Interviewer: The target is a bacterial YCII-related domain-containing protein: MNHYLLTYHLAPDYLERRPVHRAEHLTLAWEAAERGELLLGGAVEDPVDAALLLFAGEGPEAAEAFAKSDPYVKNGLVERWTVRRWNTVVGEIAANPVRP

The starting antibody Fv is: VH: EVQLLESGGGLVQPGGSLRLSCAASGFTFSDYSMSWVRQAPGKGLEWVSSIIAKSGSTNYADSVKGRFTISRDNSKNTLYLQMNSLRAEDTAVYYCARISNSPAVGAYALDVWGQGTTVTVSS VL: QAVLTQPASLSASPGASASLTCTLRSGDDIDQFHIYWYQQKPGSPPQYLLRYLSEDAKQQGSGVPSRFSGSKDASANAGILLISGLQSEDEADYYCMIMFDGRRVFGGGTKLTVL

Predicted starting complex, target first:
């Protein structure tokens, strides 16, 4: 089981446009969480210019499918997205815990 | 019916200043984010600056940051570009452009353009 | 930063199709960006043509004929503007654009000649 970090690079007016799409987005996100795919998700602050979504799986496929179906991406609230494998080694939910 | 009309271009010496104006008509100006785009003679398009409709947040190309200031006056339906410390490489046609606010498609297209105003920076 | 590369020129015959490419060279994946396309005729300002992210997320500009369409070539890391049924009035410069970190990045433009 690996971790994949989906990064959304948010449009400058993301907060202004978000209310229209937020219910559908959150429904998709909580469904992914119930399947054990999405572990954590949220936007950074000061400024709000990115969102980070941590996925679990054997590959990046769940994260990629989520981005491709997400109304935030389809409607341009997200300028671009990336998925990278993240070798998590510290924390209770780390995929590959490494102790000193 | 939707129109943007730039003015304020001209010949100026290096180090000088100009203020460009863009008069908007045929739409609710205050609902739209706006942009300046320039085109040097015989060259391609270069984004200069944008201003967000509701927040008033501004962003600038690195080539103009600290020298140019975008602003708007919604009561006059007018977008402005204050250009200071002008350089020869700022010589271009400057276009005013409206940023789409279409909810269906993502709102970053420059969907309406003015005719442009020419700025020449020369000794 | 992101760089969009377009061929400087392209020629095609009336009634044929032209395929204009816009290649992303920053190590980023073009499939993950909305691609915006603009047309500029000599002596005129640019006009917005269309935006393409995917078949499920695309938009035609107002009054733009359906013979203009967008797509992507993942193997070339490129956006594509397809113009079918070429007409003499399609002779113009064509620019692609993406949004990157709140900034607009234009390609260098392609001059399309219709012979």
């Amino acid at each position: 089981m690996n971790h994949y970090l989906l990064t959304y690079h948010l449009a400058p007016d993301y907060l202004e446009r978000r209310p229209v799409h937020r219910a559908e987005h959150l429904t998709l996100a909580w469904e992914a969480a119930e399947r054990g795919e999405l572990l954590l998700g949220g936007a950074v602050e000061d400024p709000v210019d990115a969102a980070l979504l941590l996925f679990a799986g054997e590959g990046p496929e769940a994260a990629e499918a989520f981005a491709k179906s997400d109304p935030y991406v389809k409607n341009g609230l997200v300028e671009r997205w990336t998925v990278r494998r993240w070798n998590t080694v510290v924390g209770e939910i780390a995929a590959n815990p490494v102790r000193p | 019916e939707v129109q943007l009309l730039e003015s304020g271009g001209g010949l100026v010496q290096p180090g000088g200043s100009l203020r460009l104006s863009c008069a908007a008509s045929g739409f609710t100006f205050s609902d739209y984010s706006m942009s300046w785009v320039r085109q040097a003679p015989g060259k391609g398009l270069e984004w200069v600056s944008s201003i967000i409709a509701k927040s008033g947040s501004t962003n600038y190309a690195d080539s103009v940051k600290g020298r140019f200031t975008i602003s708007r006056d919604n009561s006059k339906n007018t977008l402005y570009l204050q250009m200071n410390s002008l350089r020869a490489e700022d010589t271009a046609v400057y276009y005013c452009a409206r940023i789409s606010n279409s909810p269906a498609v993502g709102a970053y297209a420059l969907d309406v353009w003015g005719q442009g105003t020419t700025v020449t920076v020369s000794s | 930063q992101a760089v969009l590369t377009q061929p400087a020129s392209l020629s095609a015959s009336p009634g044929a199709s032209a395929s204009l490419t816009c290649t992303l060279r920053s190590g980023d994946d073009i499939d993950q960006f909305h691609i915006y396309w603009y047309q500029q005729k000599p002596g005129s300002p640019p006009q917005y043509l269309l935006r393409y992210l995917s078949e499920d997320a695309k938009q035609q500009g107002s009054g733009v004929p359906s013979r203009f369409s967008g797509s992507k070539d993942a193997s070339a890391n490129a956006g594509i503007l397809l113009i079918s049924g070429l007409q003499s009035e399609d002779e113009a410069d064509y620019y692609c654009m993406i949004m990157f970190d709140g900034r607009r990045v234009f390609g260098g433009g392609t001059k399309l000649t219709v012979l």

Where do they meet?

Designer: Every structure and outcome here is computed, not measured. The heavy chain, HC, sits against target P12, D13, E16, N75 and G76. The light chain, LC, covers helical V73 and K74 and the strand from E79 to W81. Numbering is sequential along each chain, and residues without HC or LC are the target's. Each variant is compared with the reference, the best design so far.

Interviewer: LC H34 hydrogen-bonds to the V73 backbone and rests against G76. Is H to W there a help, a hindrance, or neither?

Designer: A large hindrance, by prediction. The variant cannot be placed reliably on the target. Tryptophan is probably too bulky so near the target's backbone.

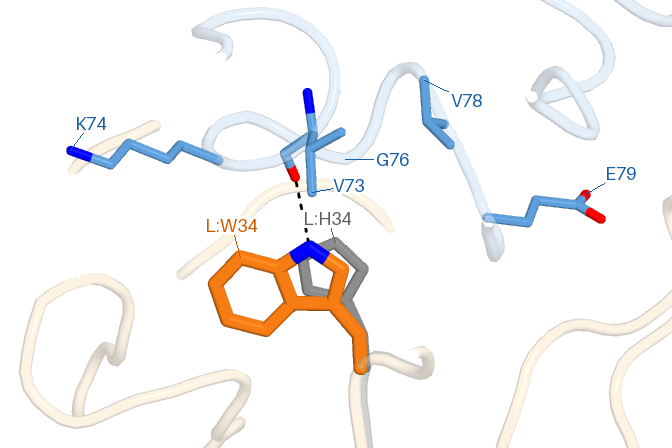
H to W at LC position 34, near V73 and G76, with the old side chain gray, the new one orange and target residues blue. In every panel, a dashed line is a polar contact in that particular model; some don't hold up in repeat predictions, and the text doesn't count them.

Interviewer: LC Q32 lies against W81. Does binding get better or worse with Q to D?

Designer: Worse, the prediction says, with no dependable arrangement. A short, charged side chain may be a poor neighbour for that aromatic ring.

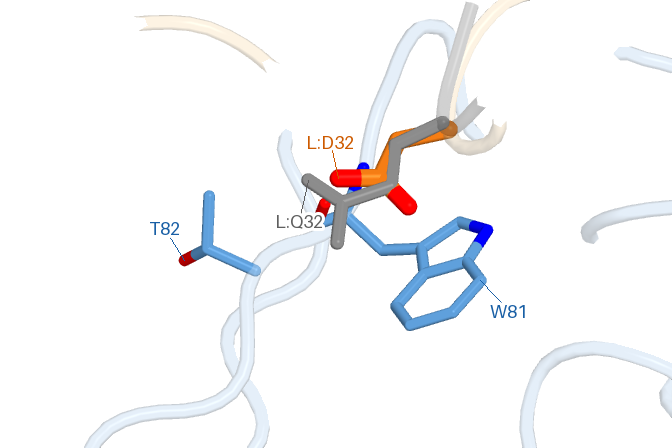
Q to D at LC position 32, with W81 and T82.

Interviewer: HC G106 shares a backbone hydrogen bond with N75, and LC F100 leans on R80. Would you keep or drop G to V at HC position 106 with F to L at LC position 100?

Designer: Drop it; predicted binding suffers, and the placement is uncertain. Valine may strain the loop, or arginine may prefer an aromatic face, but neither replacement is isolated.

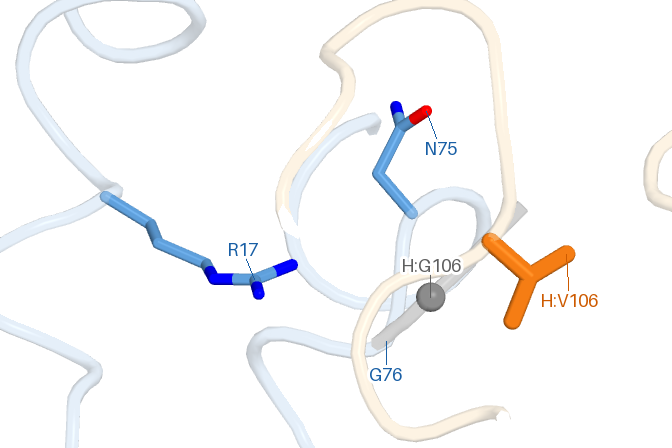
G to V at HC position 106, with R17, N75 and G76.

Interviewer: Back at LC Q32, beside W81, what is your verdict on Q to H?

Designer: A predicted help, and it becomes the reference. Histidine keeps the W81 contact and adds a hydrogen bond to its backbone, while LC H34 gains contact with K74. A ring that both packs and hydrogen-bonds seems to suit this strand.

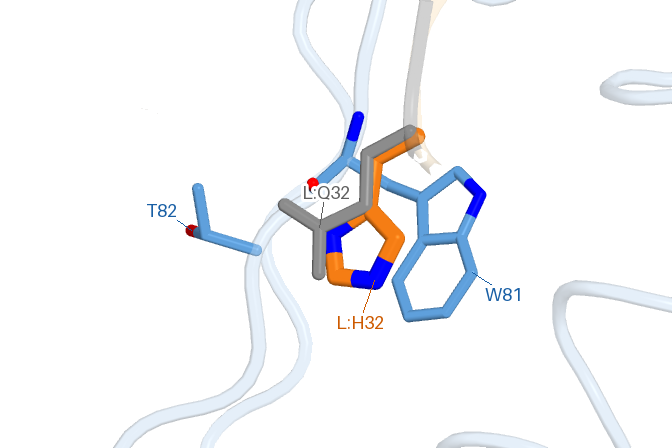
Q to H at LC position 32, with W81 and T82.

Interviewer: HC S102 has no lasting target contact. Better or worse with S to Y?

Designer: Most likely neither, as modelled, so the reference stays. Tyrosine only grazes R17, apparently too little to matter.

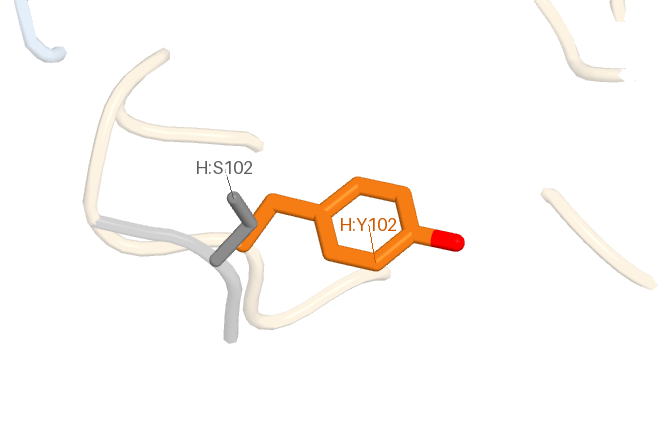
S to Y at HC position 102, with no target residue close enough to draw.

Interviewer: LC A57 sits against K74. Keep or drop A to D?

Designer: Drop it; predicted binding suffers badly, and no trustworthy complex emerges. Aspartate beside lysine sounds attractive, but this spot may need close nonpolar contact, where burying a charge is costly.

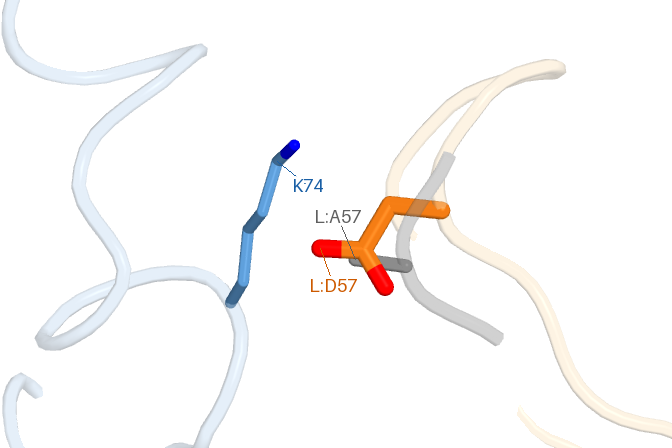
A to D at LC position 57, with K74.

Interviewer: LC H32 bonds to the W81 backbone, and LC F33 touches R80. Your verdict on H to Y at position 32 with F to P at position 33?

Designer: A major hindrance in the prediction, leaving no reliable contacts to read. Tyrosine could lose the hydrogen bond and proline could distort the loop; their effects can't be separated.

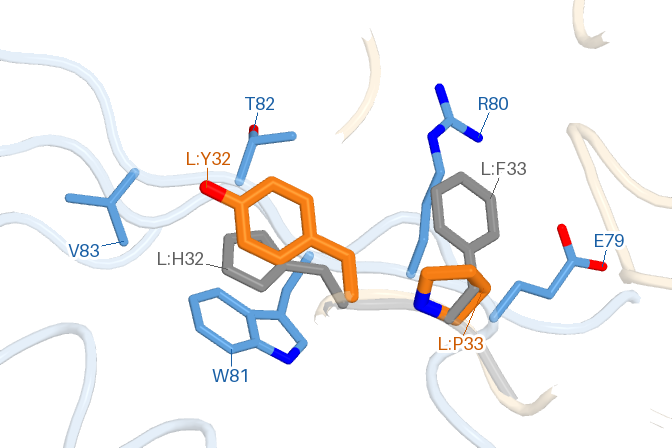
H to Y at LC position 32 and F to P at LC position 33, with R80 and W81.

Interviewer: LC R51, in the framework, just brushes K74. Better or worse with R to D?

Designer: Neither, by prediction, so arginine stays. Aspartate has no regular partner, though HC S102, HC P103 and HC V105 gain backbone hydrogen bonds to R17, H21 and N75, respectively. Extra contacts need not mean a better design.

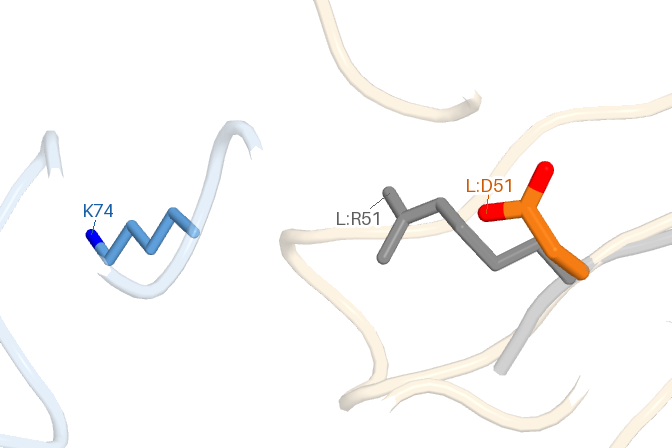
R to D at LC position 51, with K74.

Interviewer: HC A53 scarcely reaches E16. LC D101 makes a salt bridge with R80 and a backbone hydrogen bond to E79. Keep or drop A to N at HC position 53 with D to Q at LC position 101?

Designer: Drop it; expected binding falls sharply, and the docking is unsettled. I suspect the missing charge opposite R80, though the HC replacement may contribute.

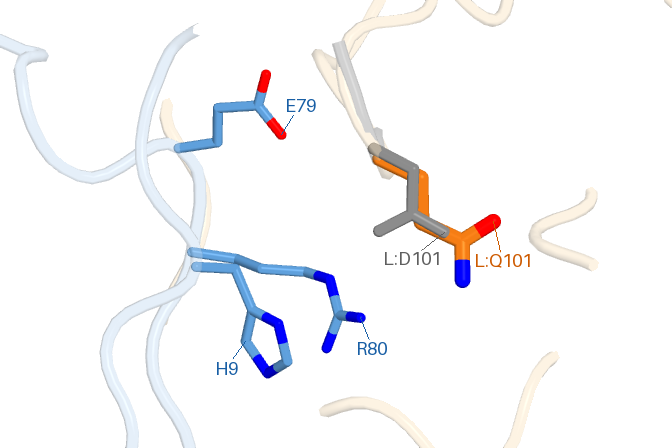
D to Q at LC position 101, with H9, E79 and R80.

Interviewer: LC M99 rests on E79. Your verdict on M to W there, with D to P at LC position 101, the partner of R80?

Designer: A severe predicted hindrance, without a credible placement. Proline removes both the charge and a backbone NH, while tryptophan may crowd E79. Either could be responsible.

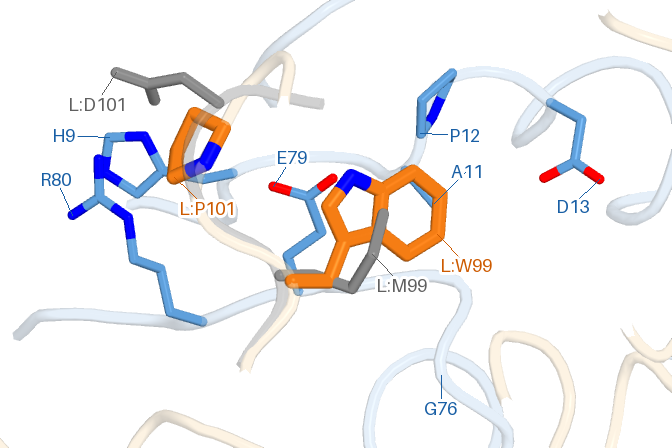
M to W at LC position 99 and D to P at LC position 101, laid onto the earlier design's pose near E79 and R80.

Interviewer: And D to I alone at LC position 101, facing E79 and R80: better or worse?

Designer: Far worse, as computed, again with no settled complex. Losing this aspartate can be enough by itself. Every variant lacking it fares badly, which suggests the salt bridge anchors the interface.

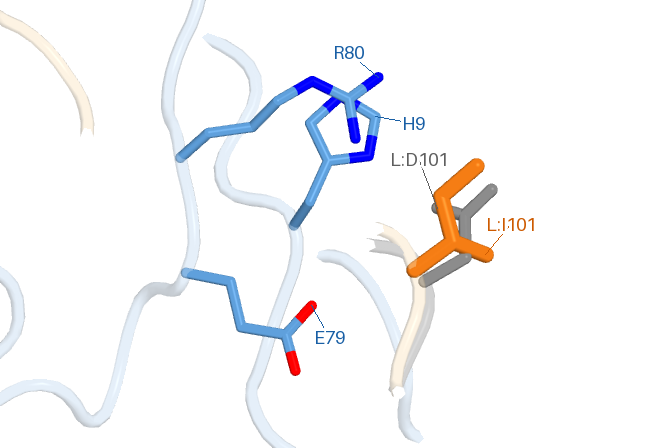
D to I at LC position 101, with H9, E79 and R80.

Interviewer: HC Y108 touches A11, D13, R17 and G76, and hydrogen-bonds to D13. Keep or drop Y to G?

Designer: Keep it; predicted binding improves, and this is the new reference. Glycine makes no persistent contact, and HC S100 loses a backbone hydrogen bond to R17, so the contacts don't explain the gain. Perhaps the loop settles more easily without the ring.

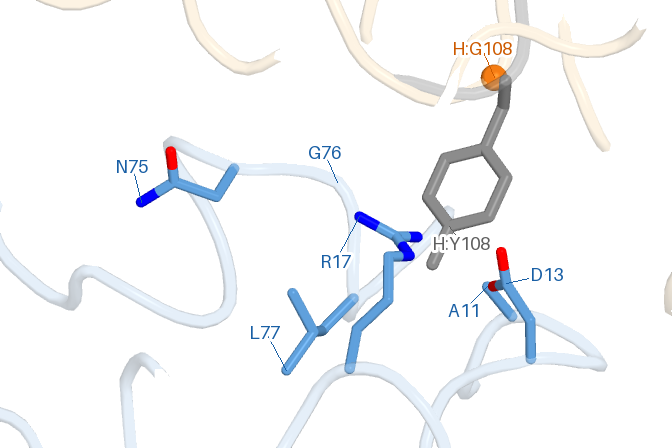
Y to G at HC position 108, with A11, D13, R17 and G76.

Interviewer: LC G102 makes a backbone hydrogen bond to E79. Does G to L help or hinder?

Designer: It is predicted to hinder. The bond survives, and both the leucine and LC M99 now touch P12. That doesn't account for the loss; the turn may need glycine's flexibility.

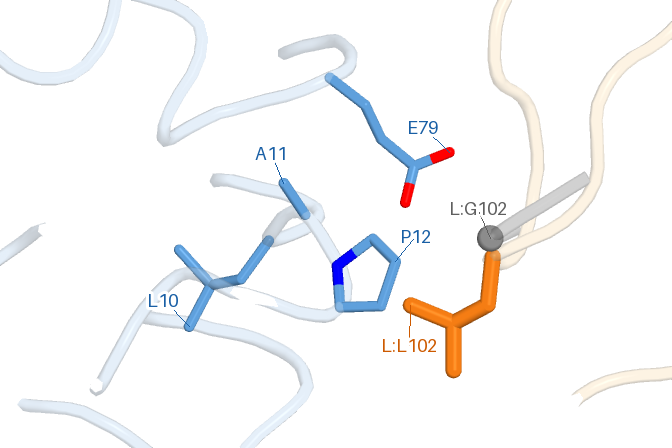
G to L at LC position 102, with P12 and E79.

Interviewer: HC I52 nestles against P12 and D13. Better or worse with I to M?

Designer: Much worse, by prediction. Methionine holds only P12, and HC K54 loses its backbone hydrogen bond to E16. Isoleucine's branched shape probably seats this loop better than a flexible chain does.

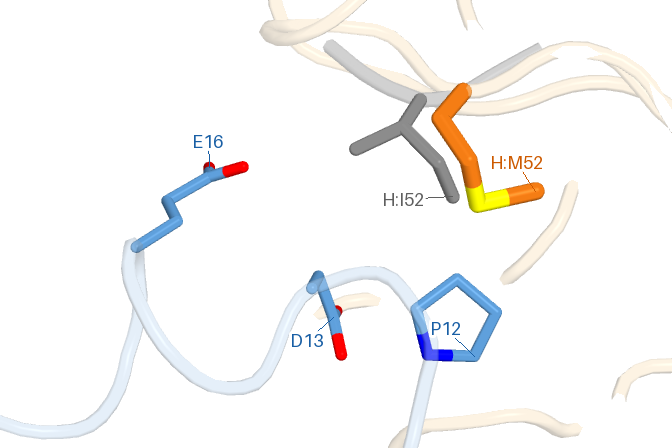
I to M at HC position 52, with P12, D13 and E16.

Interviewer: HC A107 touches R17, and LC F33 touches R80. Keep or drop A to P at HC position 107 with F to I at LC position 33?

Designer: Keep it; modelled binding improves greatly, and both enter the reference. Proline lies against N75, and isoleucine retains R80. LC H34 trades its K74 contact for a hydrogen bond to the V78 backbone. Proline may stiffen its loop, and isoleucine may let its neighbour shift, but neither earns the credit alone.

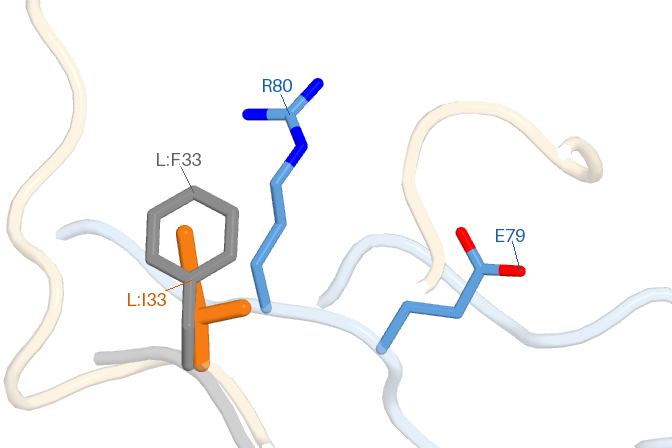
F to I at LC position 33, with E79 and R80.

Interviewer: LC H32 still touches W81 and bonds to its backbone. Your verdict on going back from H to Q?

Designer: A hindrance, as computed. Glutamine keeps the contact but lacks the hydrogen bond, which supports that bond as histidine's advantage.

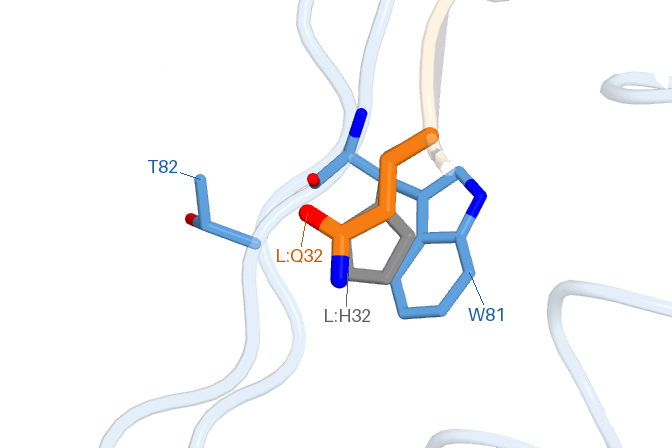
H to Q at LC position 32, with W81 and T82.

Interviewer: HC S33 has no consistent contact, while LC L53 meets V73. Better or worse with S to A at HC position 33 and L to P at LC position 53?

Designer: Far worse in the prediction. Neither new residue holds the target. LC H34 loses its bonds to the V73 and V78 backbones and instead rests against V73 and K74, while LC E55 takes over from LC A57 at K74. The disruption clusters near the proline, making it the likelier cause, though it isn't isolated.

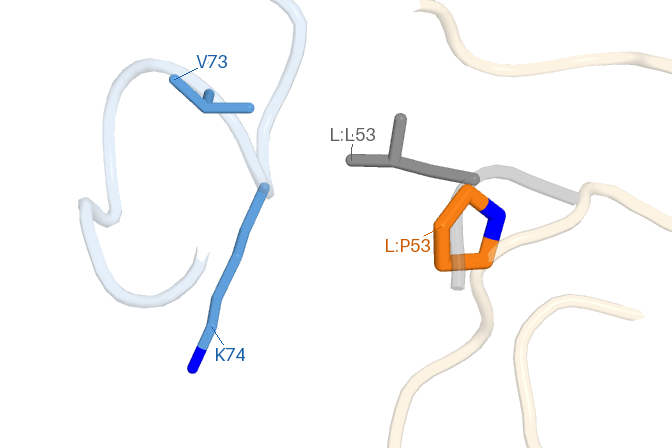
L to P at LC position 53, with V73 and K74.

Interviewer: LC M99 lies against E79. Keep or drop M to R?

Designer: Either way; predicted binding hardly shifts, so methionine stays. Arginine touches G76 and E79 and hydrogen-bonds to the G76 backbone, but forms no salt bridge. The cost of shedding water may cancel the gain.

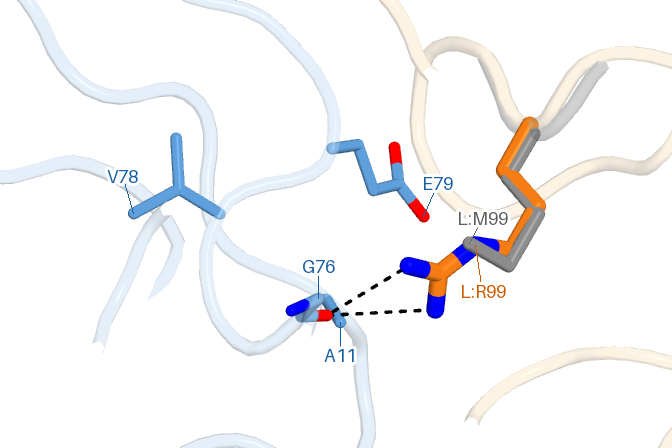
M to R at LC position 99, with G76 and E79.

Interviewer: Which design comes out best overall?

Designer: This one: VH: EVQLLESGGGLVQPGGSLRLSCAASGFTFSDYSMSWVRQAPGKGLEWVSSIIAKSGSTNYADSVKGRFTISRDNSKNTLYLQMNSLRAEDTAVYYCARISNSPAVGPGALDVWGQGTTVTVSS VL: QAVLTQPASLSASPGASASLTCTLRSGDDIDHIHIYWYQQKPGSPPQYLLRYLSEDAKQQGSGVPSRFSGSKDASANAGILLISGLQSEDEADYYCMIMFDGRRVFGGGTKLTVL

It carries Q to H at LC position 32, F to I at LC position 33, A to P at HC position 107 and Y to G at HC position 108. Its predicted binding is far better than the start's, and its interface is modelled with confidence.

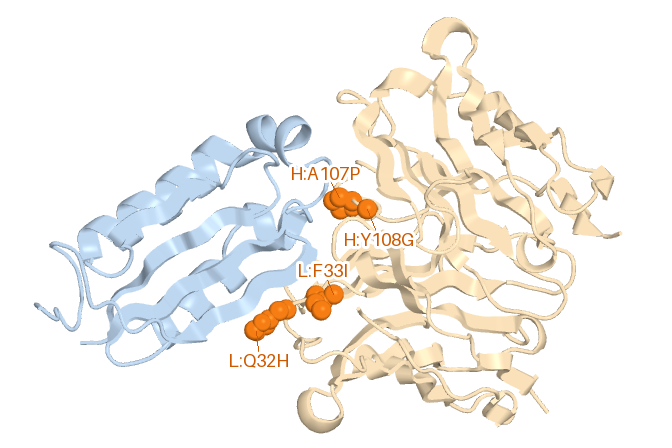
The whole final complex, with the target pale blue, the binder pale orange and side chains that differ from the start as orange spheres.

Interviewer: So what does this target want from a binder?

Designer: The predictions favor a grip on the strand from E79 to W81: aspartate at LC 101 opposite R80, histidine at LC 32 for the W81 backbone, and nonpolar side chains at LC 33 and LC 100 against R80. Around V73 and K74, they favor histidine at LC 34 for backbone hydrogen bonds, small alanine at LC 57 and probably leucine at LC 53. On HC, they favor branched isoleucine at 52 against P12 and D13, glycine at 108, and proline at 107, at least when paired with LC I33.

They disfavor removing the LC D101 charge, adding bulk at LC 34 or LC 102, and placing aspartate at LC 32 or LC 57. Variants that put proline into the LC contact loops also fare badly, though each carries another replacement too.